Side-chain replacements in a nanobody against a cellulose binding domain-containing protein

The target was a cellulose binding domain-containing protein from Micromonospora, possibly a single domain of it.

Target sequence: MTVRTTGGGEPPTGGCRVTYAANSWSTGFTGSIAVANTGASAWPNWTLTFRFTGNQQVTQGWSAKFSQSGQQVTVTNESWNGTVAVKGSVSVGFNATYSGTNAAPVGFAVNGTPCTVN

Starting nanobody, numbered sequentially rather than by an antibody scheme: QVQLVESGGGLVQAGGSLRLSCAASGSFFSILGAGWYRQAPGKQRELVAAIDNIGTTYYADSVKGRFTISRDNAKNTVYLQMNSLKPGDTAVYYCNLPVELRYGFQEYWGQGTQVTVSS

The predicted pose of the binder on its target:
């Protein structure tokens, strides 16, 4: 017997979990993202996606390649940190600008699979 | 301003060990990760080992099982323990640290430390 607790009819997924933090000043911030593979299979490569809800603009990243189209941000692994084992994790980060409210991003997903957020 | 001081290089016989250190000093909030790179004469600089902000480590295939990267956050220092050294490990070794400052992160490079492995 398998027991599941879900909210809103979510389908079974290979899992990921994200921890996001930001250190802000009046016009910009540093964001840090830890991504855990909570699924059943190792990732040979990873693409992390998320969406800002304001006017945040990424200006520089570390440990990954960052690109942004409007509010949508796409983050891809470097040549050396693409493999993430089951229960493994990777950490990346970025500098960005903003004005007004600096709300945390929404819609974190890895390789197309939505992530839970701490 | 942040300064990196690398130490621990030198001349060693094949099969020997060295421990490199990279100490960060100056005005900064935290070290966000680290990489050790090496460059031999006539070759491109290559990543040897890295450790990210949450402690996940990465190694080039040529050094797996012989080299270990670690960090001591209290001392703002990153280490590379190099065991079972081979003549092919001869190179200048550089540390690279992304460091969190008041208005963002910046990446800093050490000046390099020579490692020479004699046969």
């Amino acid at each position: 017997m398998t027991v599941r607790t879900t909210g809103g009819g979510e389908p079974p997924t290979g899992g990921c979990r994200v921890t996001y933090a930001a250190n802000s000043w009046s016009t910009g911030f540093t964001g840090s993202i830890a991504v855990a593979n909570t699924g059943a299979s190792a990732w040979p490569n990873w693409t992390l996606t998320f969406r800002f809800t304001g006017n945040q603009q990424v200006t520089q990243g570390w440990s990954a390649k960052f690109s942004q189209s409007g509010q949508q941000v796409t983050v891809t692994n470097e040549s050396w940190n693409g493999t993430v084992a089951v229960k493994g994790s990777v950490s990346v980060g970025f500098n960005a600008t903003y004005s007004g409210t600096n709300a945390a991003p929404v819609g974190f997903a890895v390789n197309g699979t939505p992530c839970t957020v701490n | 301003q942040v300064q990196l001081v690398e130490s621990g290089g030198g001349l060693v016989q094949a099969g020997g060990s060295l421990r490199l250190s990279c100490a960060a000093s100056g005005s900064f909030f935290s070290i966000l990760g680290a990489g050790w790179y090496r460059q031999a004469p006539g070759k491109q600089r290559e990543l040897v080992a890295a450790i990210d902000n949450i402690g996940t480590t990465y190694y080039a295939d040529s050094v797996k099982g012989r080299f270990t990267i670690s960090r001591d956050n209290a001392k703002n220092t990153v280490y590379l323990q190099m065991n079972s050294l081979k003549p092919g490990d001869t190179a200048v070794y550089y540390c690279n640290l992304p460091v969190e400052l008041r208005y963002g992160f910046q990446e800093y490079w050490g000046q390099g430390t020579q490692v020479t492995v004699s046969s």

Every structure and every effect on binding described here came from computation, not experiment.

The model suggested that Gly104→Tyr, in the nanobody's CDR3, left affinity far lower than that of the starting design, which served as the template. Glycine and tyrosine both only grazed target Trp25, Thr30 and Asn95, so the ring added no real packing. The loop may have needed glycine's small size or backbone freedom.

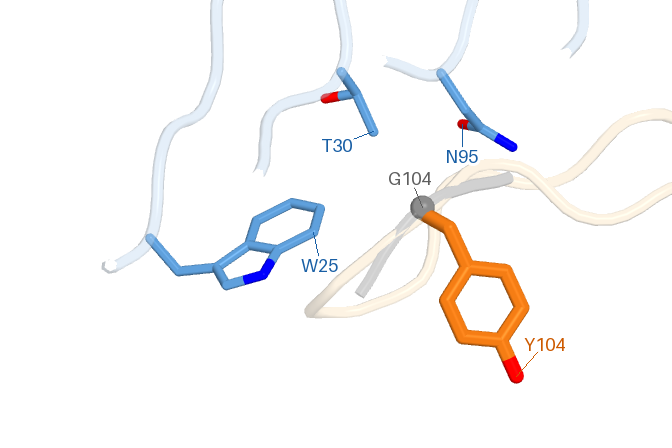
Gly104→Tyr near target Trp25, Thr30 and Asn95, with the old side chain gray, the new one orange and target residues blue. In every panel, a dashed line is a polar contact in that particular model; the text counts only contacts that most of the models share.

Given Gly104→Met, the model expected greatly diminished binding. Methionine brushed the same target residues as well as Gln60, and nanobody Phe105 gained packing against target Gly31. Since a flexible chain fared as poorly as a rigid ring, the cost probably lay in losing glycine itself.

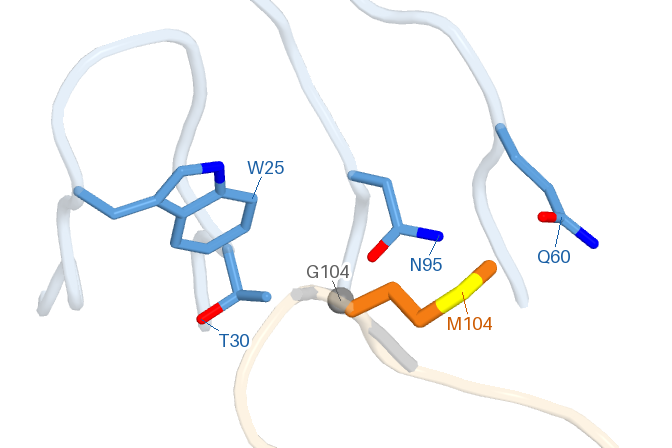
Gly104→Met near target Trp25, Thr30, Gln60 and Asn95.

Asp52→Tyr, in CDR2, was a large predicted regression from the template. Aspartate had rested against target Ser91 and hydrogen-bonded to its backbone, whereas the variant could not be placed reliably on the target. A bulky ring presumably could not substitute for a short polar group so close to the strand.

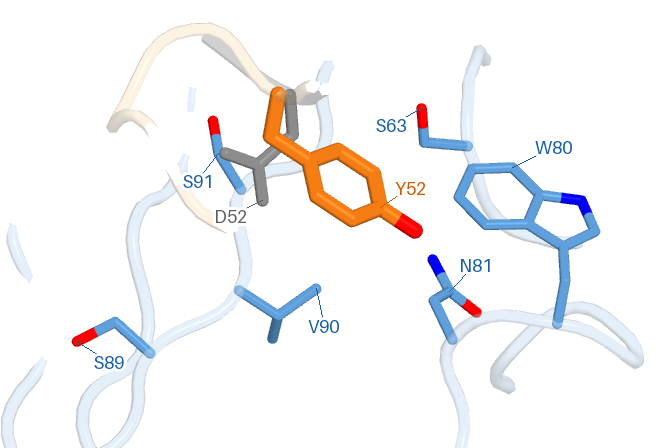
Asp52→Tyr laid onto the template's pose, with target Ser63, Trp80, Asn81, Ser89, Val90 and Ser91.

Modelling indicated that Ile54→Asn, also in CDR2, lowered affinity. Isoleucine had lain across target Ala34, Ser89, Val90 and Ser91; asparagine instead hydrogen-bonded to the serines. Elsewhere, nanobody Leu32 gained contact with target Gly93, and nanobody Glu100 with target Thr30. Nonpolar cover seemed worth more here than polar bonds, which must compete with water.

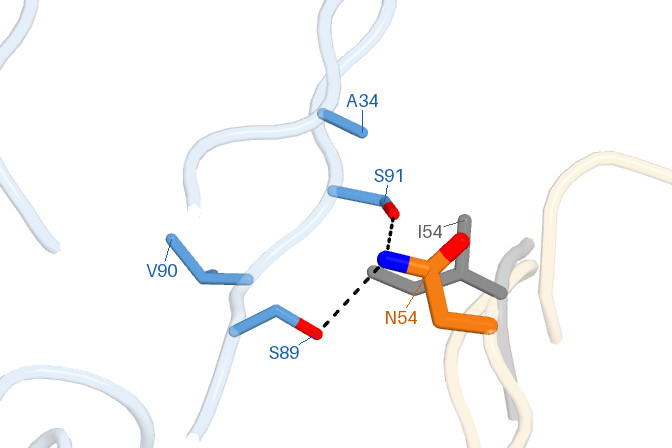
Ile54→Asn beside target Ala34, Ser89, Val90 and Ser91.

With Tyr58→His in CDR2, binding was expected to weaken. Histidine kept tyrosine's packing against target loop residues Trp80 and Asn81 and added a hydrogen bond to the Trp80 backbone. Its smaller, more polar ring may nevertheless have been a poorer partner for the broad tryptophan face.

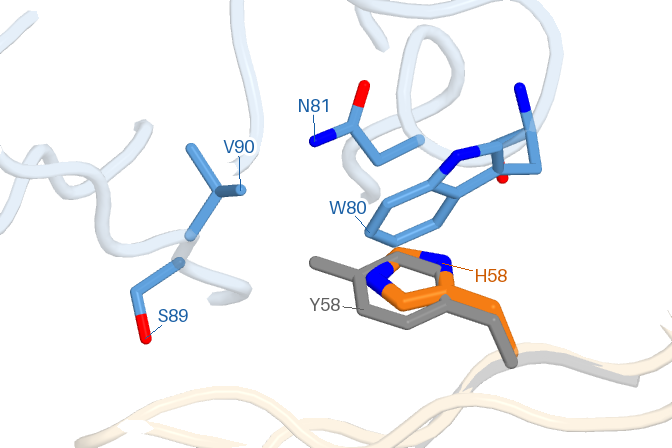
Tyr58→His with target Trp80, Asn81, Ser89 and Val90.

Asn53→Ser, in CDR2, brought essentially no predicted change from the template. Asparagine had scarcely reached target Ser91, while serine hydrogen-bonded to it. New bonds also joined nanobody Asp52 to target Ser91 and nanobody Glu100 to target Thr30. These apparently contributed little, and the replacement was not kept.

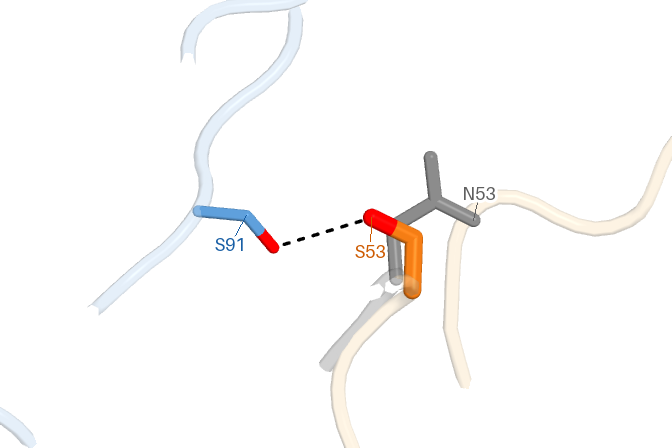
Asn53→Ser beside target Ser91.

The model suggested that Thr56→Ala, in CDR2, left affinity lower than before. Threonine had hydrogen-bonded to the backbone of target Ser89, which alanine, lacking a hydroxyl, only skimmed. That bond probably mattered, because gains by nanobody Leu32, Asn53 and Glu100, at target Gly93, Ser91 and Thr30 respectively, did not compensate.

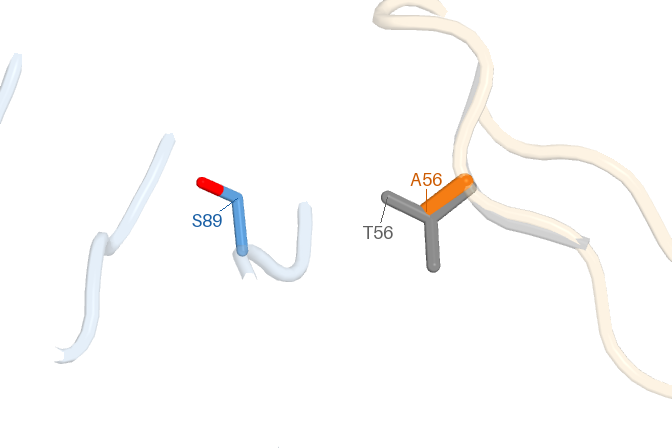
Thr56→Ala beside target Ser89.

Given Glu107→Val in CDR3, the model expected much weaker binding. Glutamate had made only glancing contact with target Trp62, yet the variant had no dependable binding arrangement. So slight a contact did not explain the loss; an effect on loop shape or charge was possible.

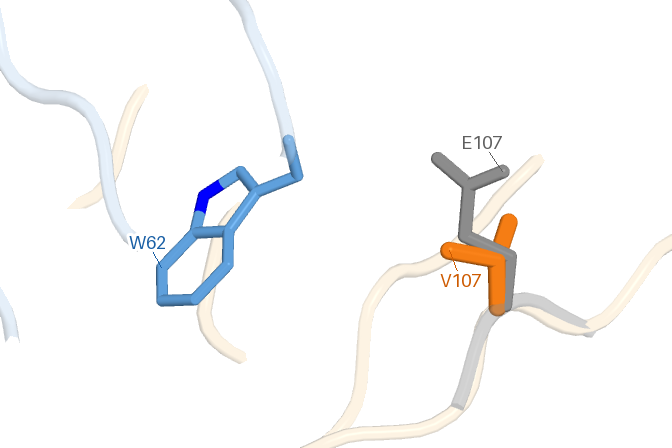
Glu107→Val laid onto the template's pose, with target Trp62.

Tyr58→Met fell far behind the template in the predictions. Where tyrosine had packed against target Trp80 and Asn81, methionine left the whole complex uncertain. Histidine had at least preserved those contacts, suggesting that a flat ring was important.

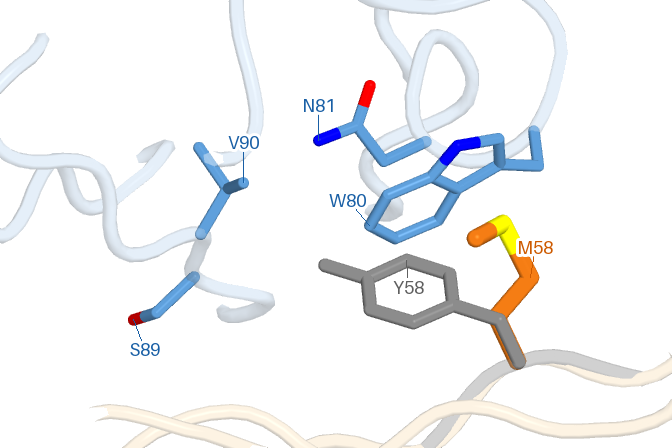
Tyr58→Met laid onto the template's pose, with target Trp80, Asn81, Ser89 and Val90.

Modelled affinity stayed about where it was with Tyr103→Leu, in CDR3. Leucine leaned on target Trp25 as tyrosine had, and the bond between nanobody Glu100 and target Thr30 appeared again. This tryptophan did not seem to require an aromatic partner. The template kept its tyrosine.

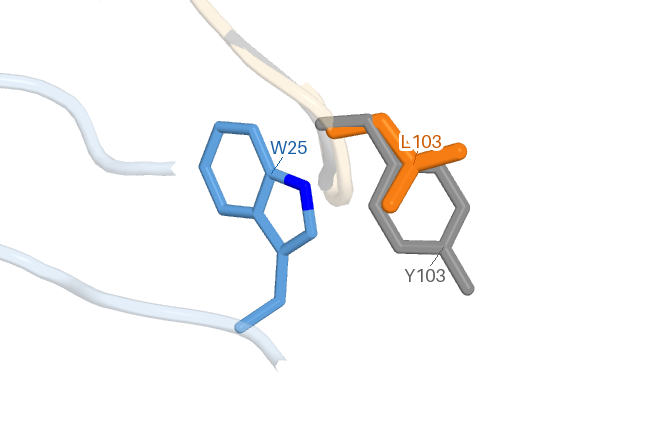
Tyr103→Leu against target Trp25.

For Tyr58→Leu, the model expected sharply diminished binding. As with methionine, no trustworthy complex emerged to replace the one in which tyrosine met target Trp80 and Asn81. Hydrophobicity alone thus appeared insufficient: among the residues tried, the predictions placed tyrosine first, histidine next and the nonaromatic chains well behind.

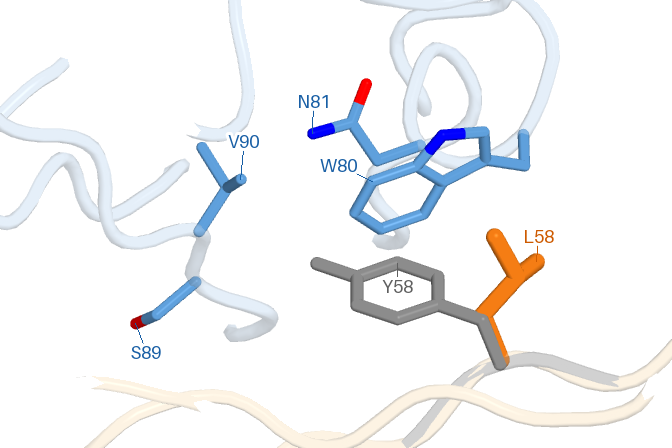
Tyr58→Leu laid onto the template's pose, with target Trp80, Asn81, Ser89 and Val90.

Phe29→Ser, in CDR1, was computed to be roughly level with the template. Neither side chain touched the target consistently, which probably explained why so large a chemical change mattered so little. It was not carried forward.

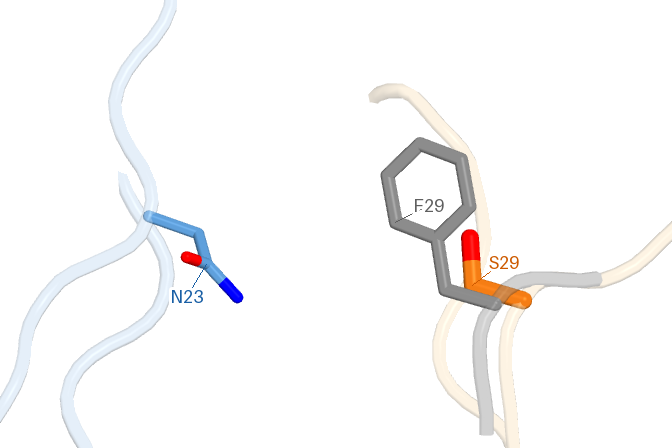
Phe29→Ser with target Asn23.

The model suggested that Arg102→Tyr, in CDR3, left affinity much lower. Both residues made only marginal contact with target Trp25, so the contacts offered no explanation. Arginine's charge or its influence on the loop may have mattered.

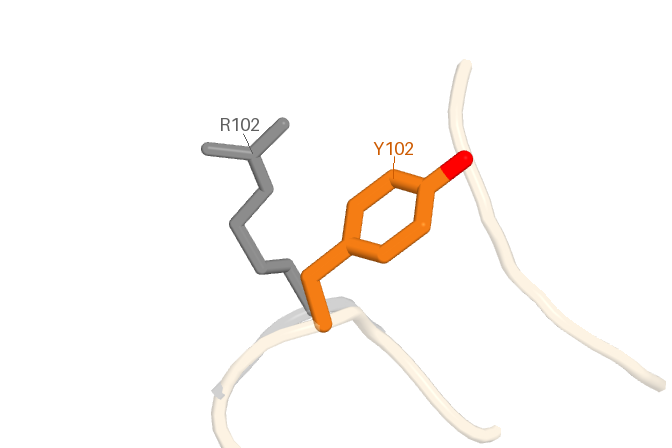
Arg102→Tyr, with no target residue close enough to be drawn.

Given Pro98→Val in CDR3, the model expected improved binding, and this variant became the template. Valine packed on target Trp62, as proline had. Nanobody Leu32 shifted from target Trp62 to Gly93, and nanobody Ile54 lost contact with target Val90, while nanobody Asn53 and Glu100 gained hydrogen bonds to target Ser91 and Thr30. The same gains had accompanied the unfavorable Thr56→Ala, so they were unlikely to be the whole reason. Valine may have fitted the tryptophan better or relieved proline's constraint on the backbone.

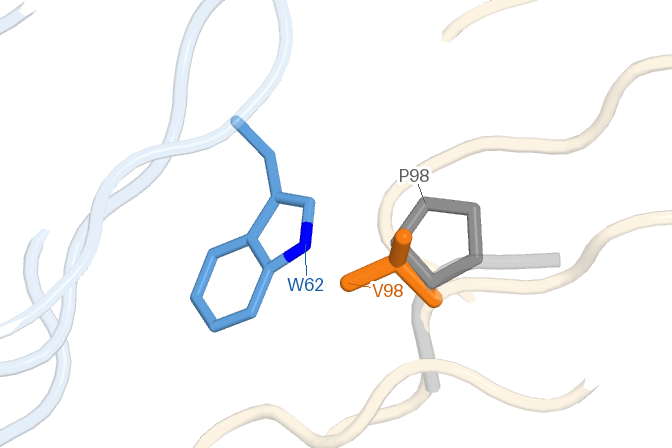
Pro98→Val against target Trp62.

Tyr103→Arg made little predicted difference relative to the new template and was not retained. Arginine took over tyrosine's packing on target Trp25, plausibly using its long chain and flat charged tip. Together with the leucine result, this suggested a position tolerant of quite different sizeable side chains.

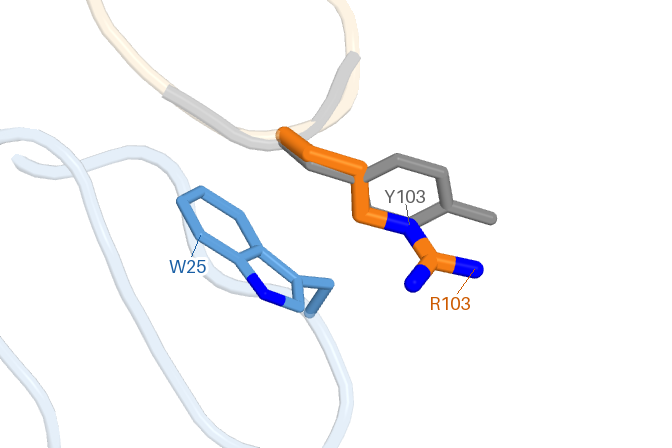
Tyr103→Arg against target Trp25.

Modelling indicated that Gly33→Leu, in CDR1, raised affinity, and the replacement joined Val98 in the template. Glycine had made no lasting target contact, whereas leucine reached target Trp80, and nanobody Ile54 regained its packing on target Val90. The new side chain probably filled vacant space beside the tryptophan with nonpolar surface.

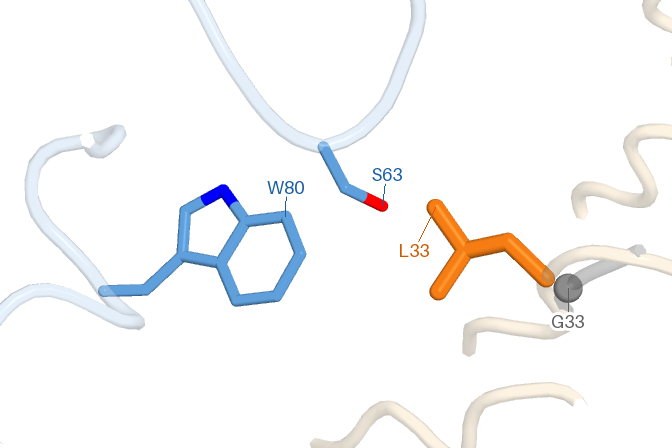
Gly33→Leu with target Ser63 and Trp80.

With Phe105→His in CDR3, expected binding was greatly diminished. In the template, phenylalanine had packed against target Thr30, Trp62, Gly93 and Phe94, with a backbone hydrogen bond to target Asn95. The variant yielded no reliable complex, suggesting that a smaller, polar ring could not anchor the loop on this patch.

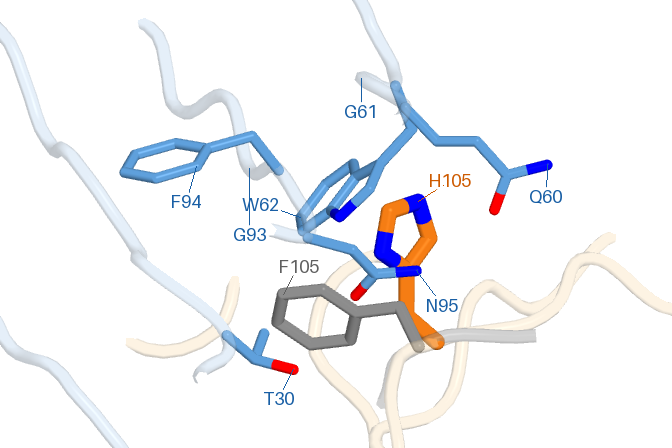
Phe105→His with target Thr30, Gln60, Gly61, Trp62, Gly93, Phe94 and Asn95.

The best design was therefore Gly33→Leu/Pro98→Val. It was predicted to bind far better than the starting nanobody, and its interface was modelled with confidence.

Final sequence: QVQLVESGGGLVQAGGSLRLSCAASGSFFSILLAGWYRQAPGKQRELVAAIDNIGTTYYADSVKGRFTISRDNAKNTVYLQMNSLKPGDTAVYYCNLVVELRYGFQEYWGQGTQVTVSS

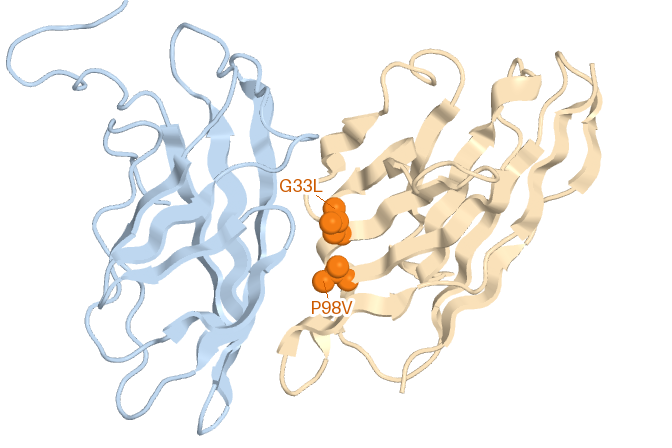
The final complex, with the target pale blue, the nanobody pale orange and the side chains that differ from the start as orange spheres.

Overall, the predictions favored nonpolar packing around the target's Trp80 and Trp62. At Trp80, they preferred tyrosine at nanobody position 58 and leucine at 33, alongside framework Leu47. At Trp62, they preferred valine at nanobody position 98 and phenylalanine at 105, which also covered the neighboring strand residues. Target Trp25 was less selective, accepting tyrosine, leucine or arginine at nanobody position 103. Along target Ser89 to Ser91, the favored arrangement was hydrophobic nanobody Ile54 between the short polar Asp52 and Thr56, both bonded to the target backbone.

The predictions disfavored bulk at nanobody position 52, a nonaromatic residue at 58, loss of the hydroxyl at 56, and greater polarity at 54 or 105. They also favored keeping nanobody Arg102, Gly104 and Glu107, although these had little direct contact with the target. Extra hydrogen bonds alone were a poor guide to predicted affinity, especially when they came at the expense of nonpolar packing.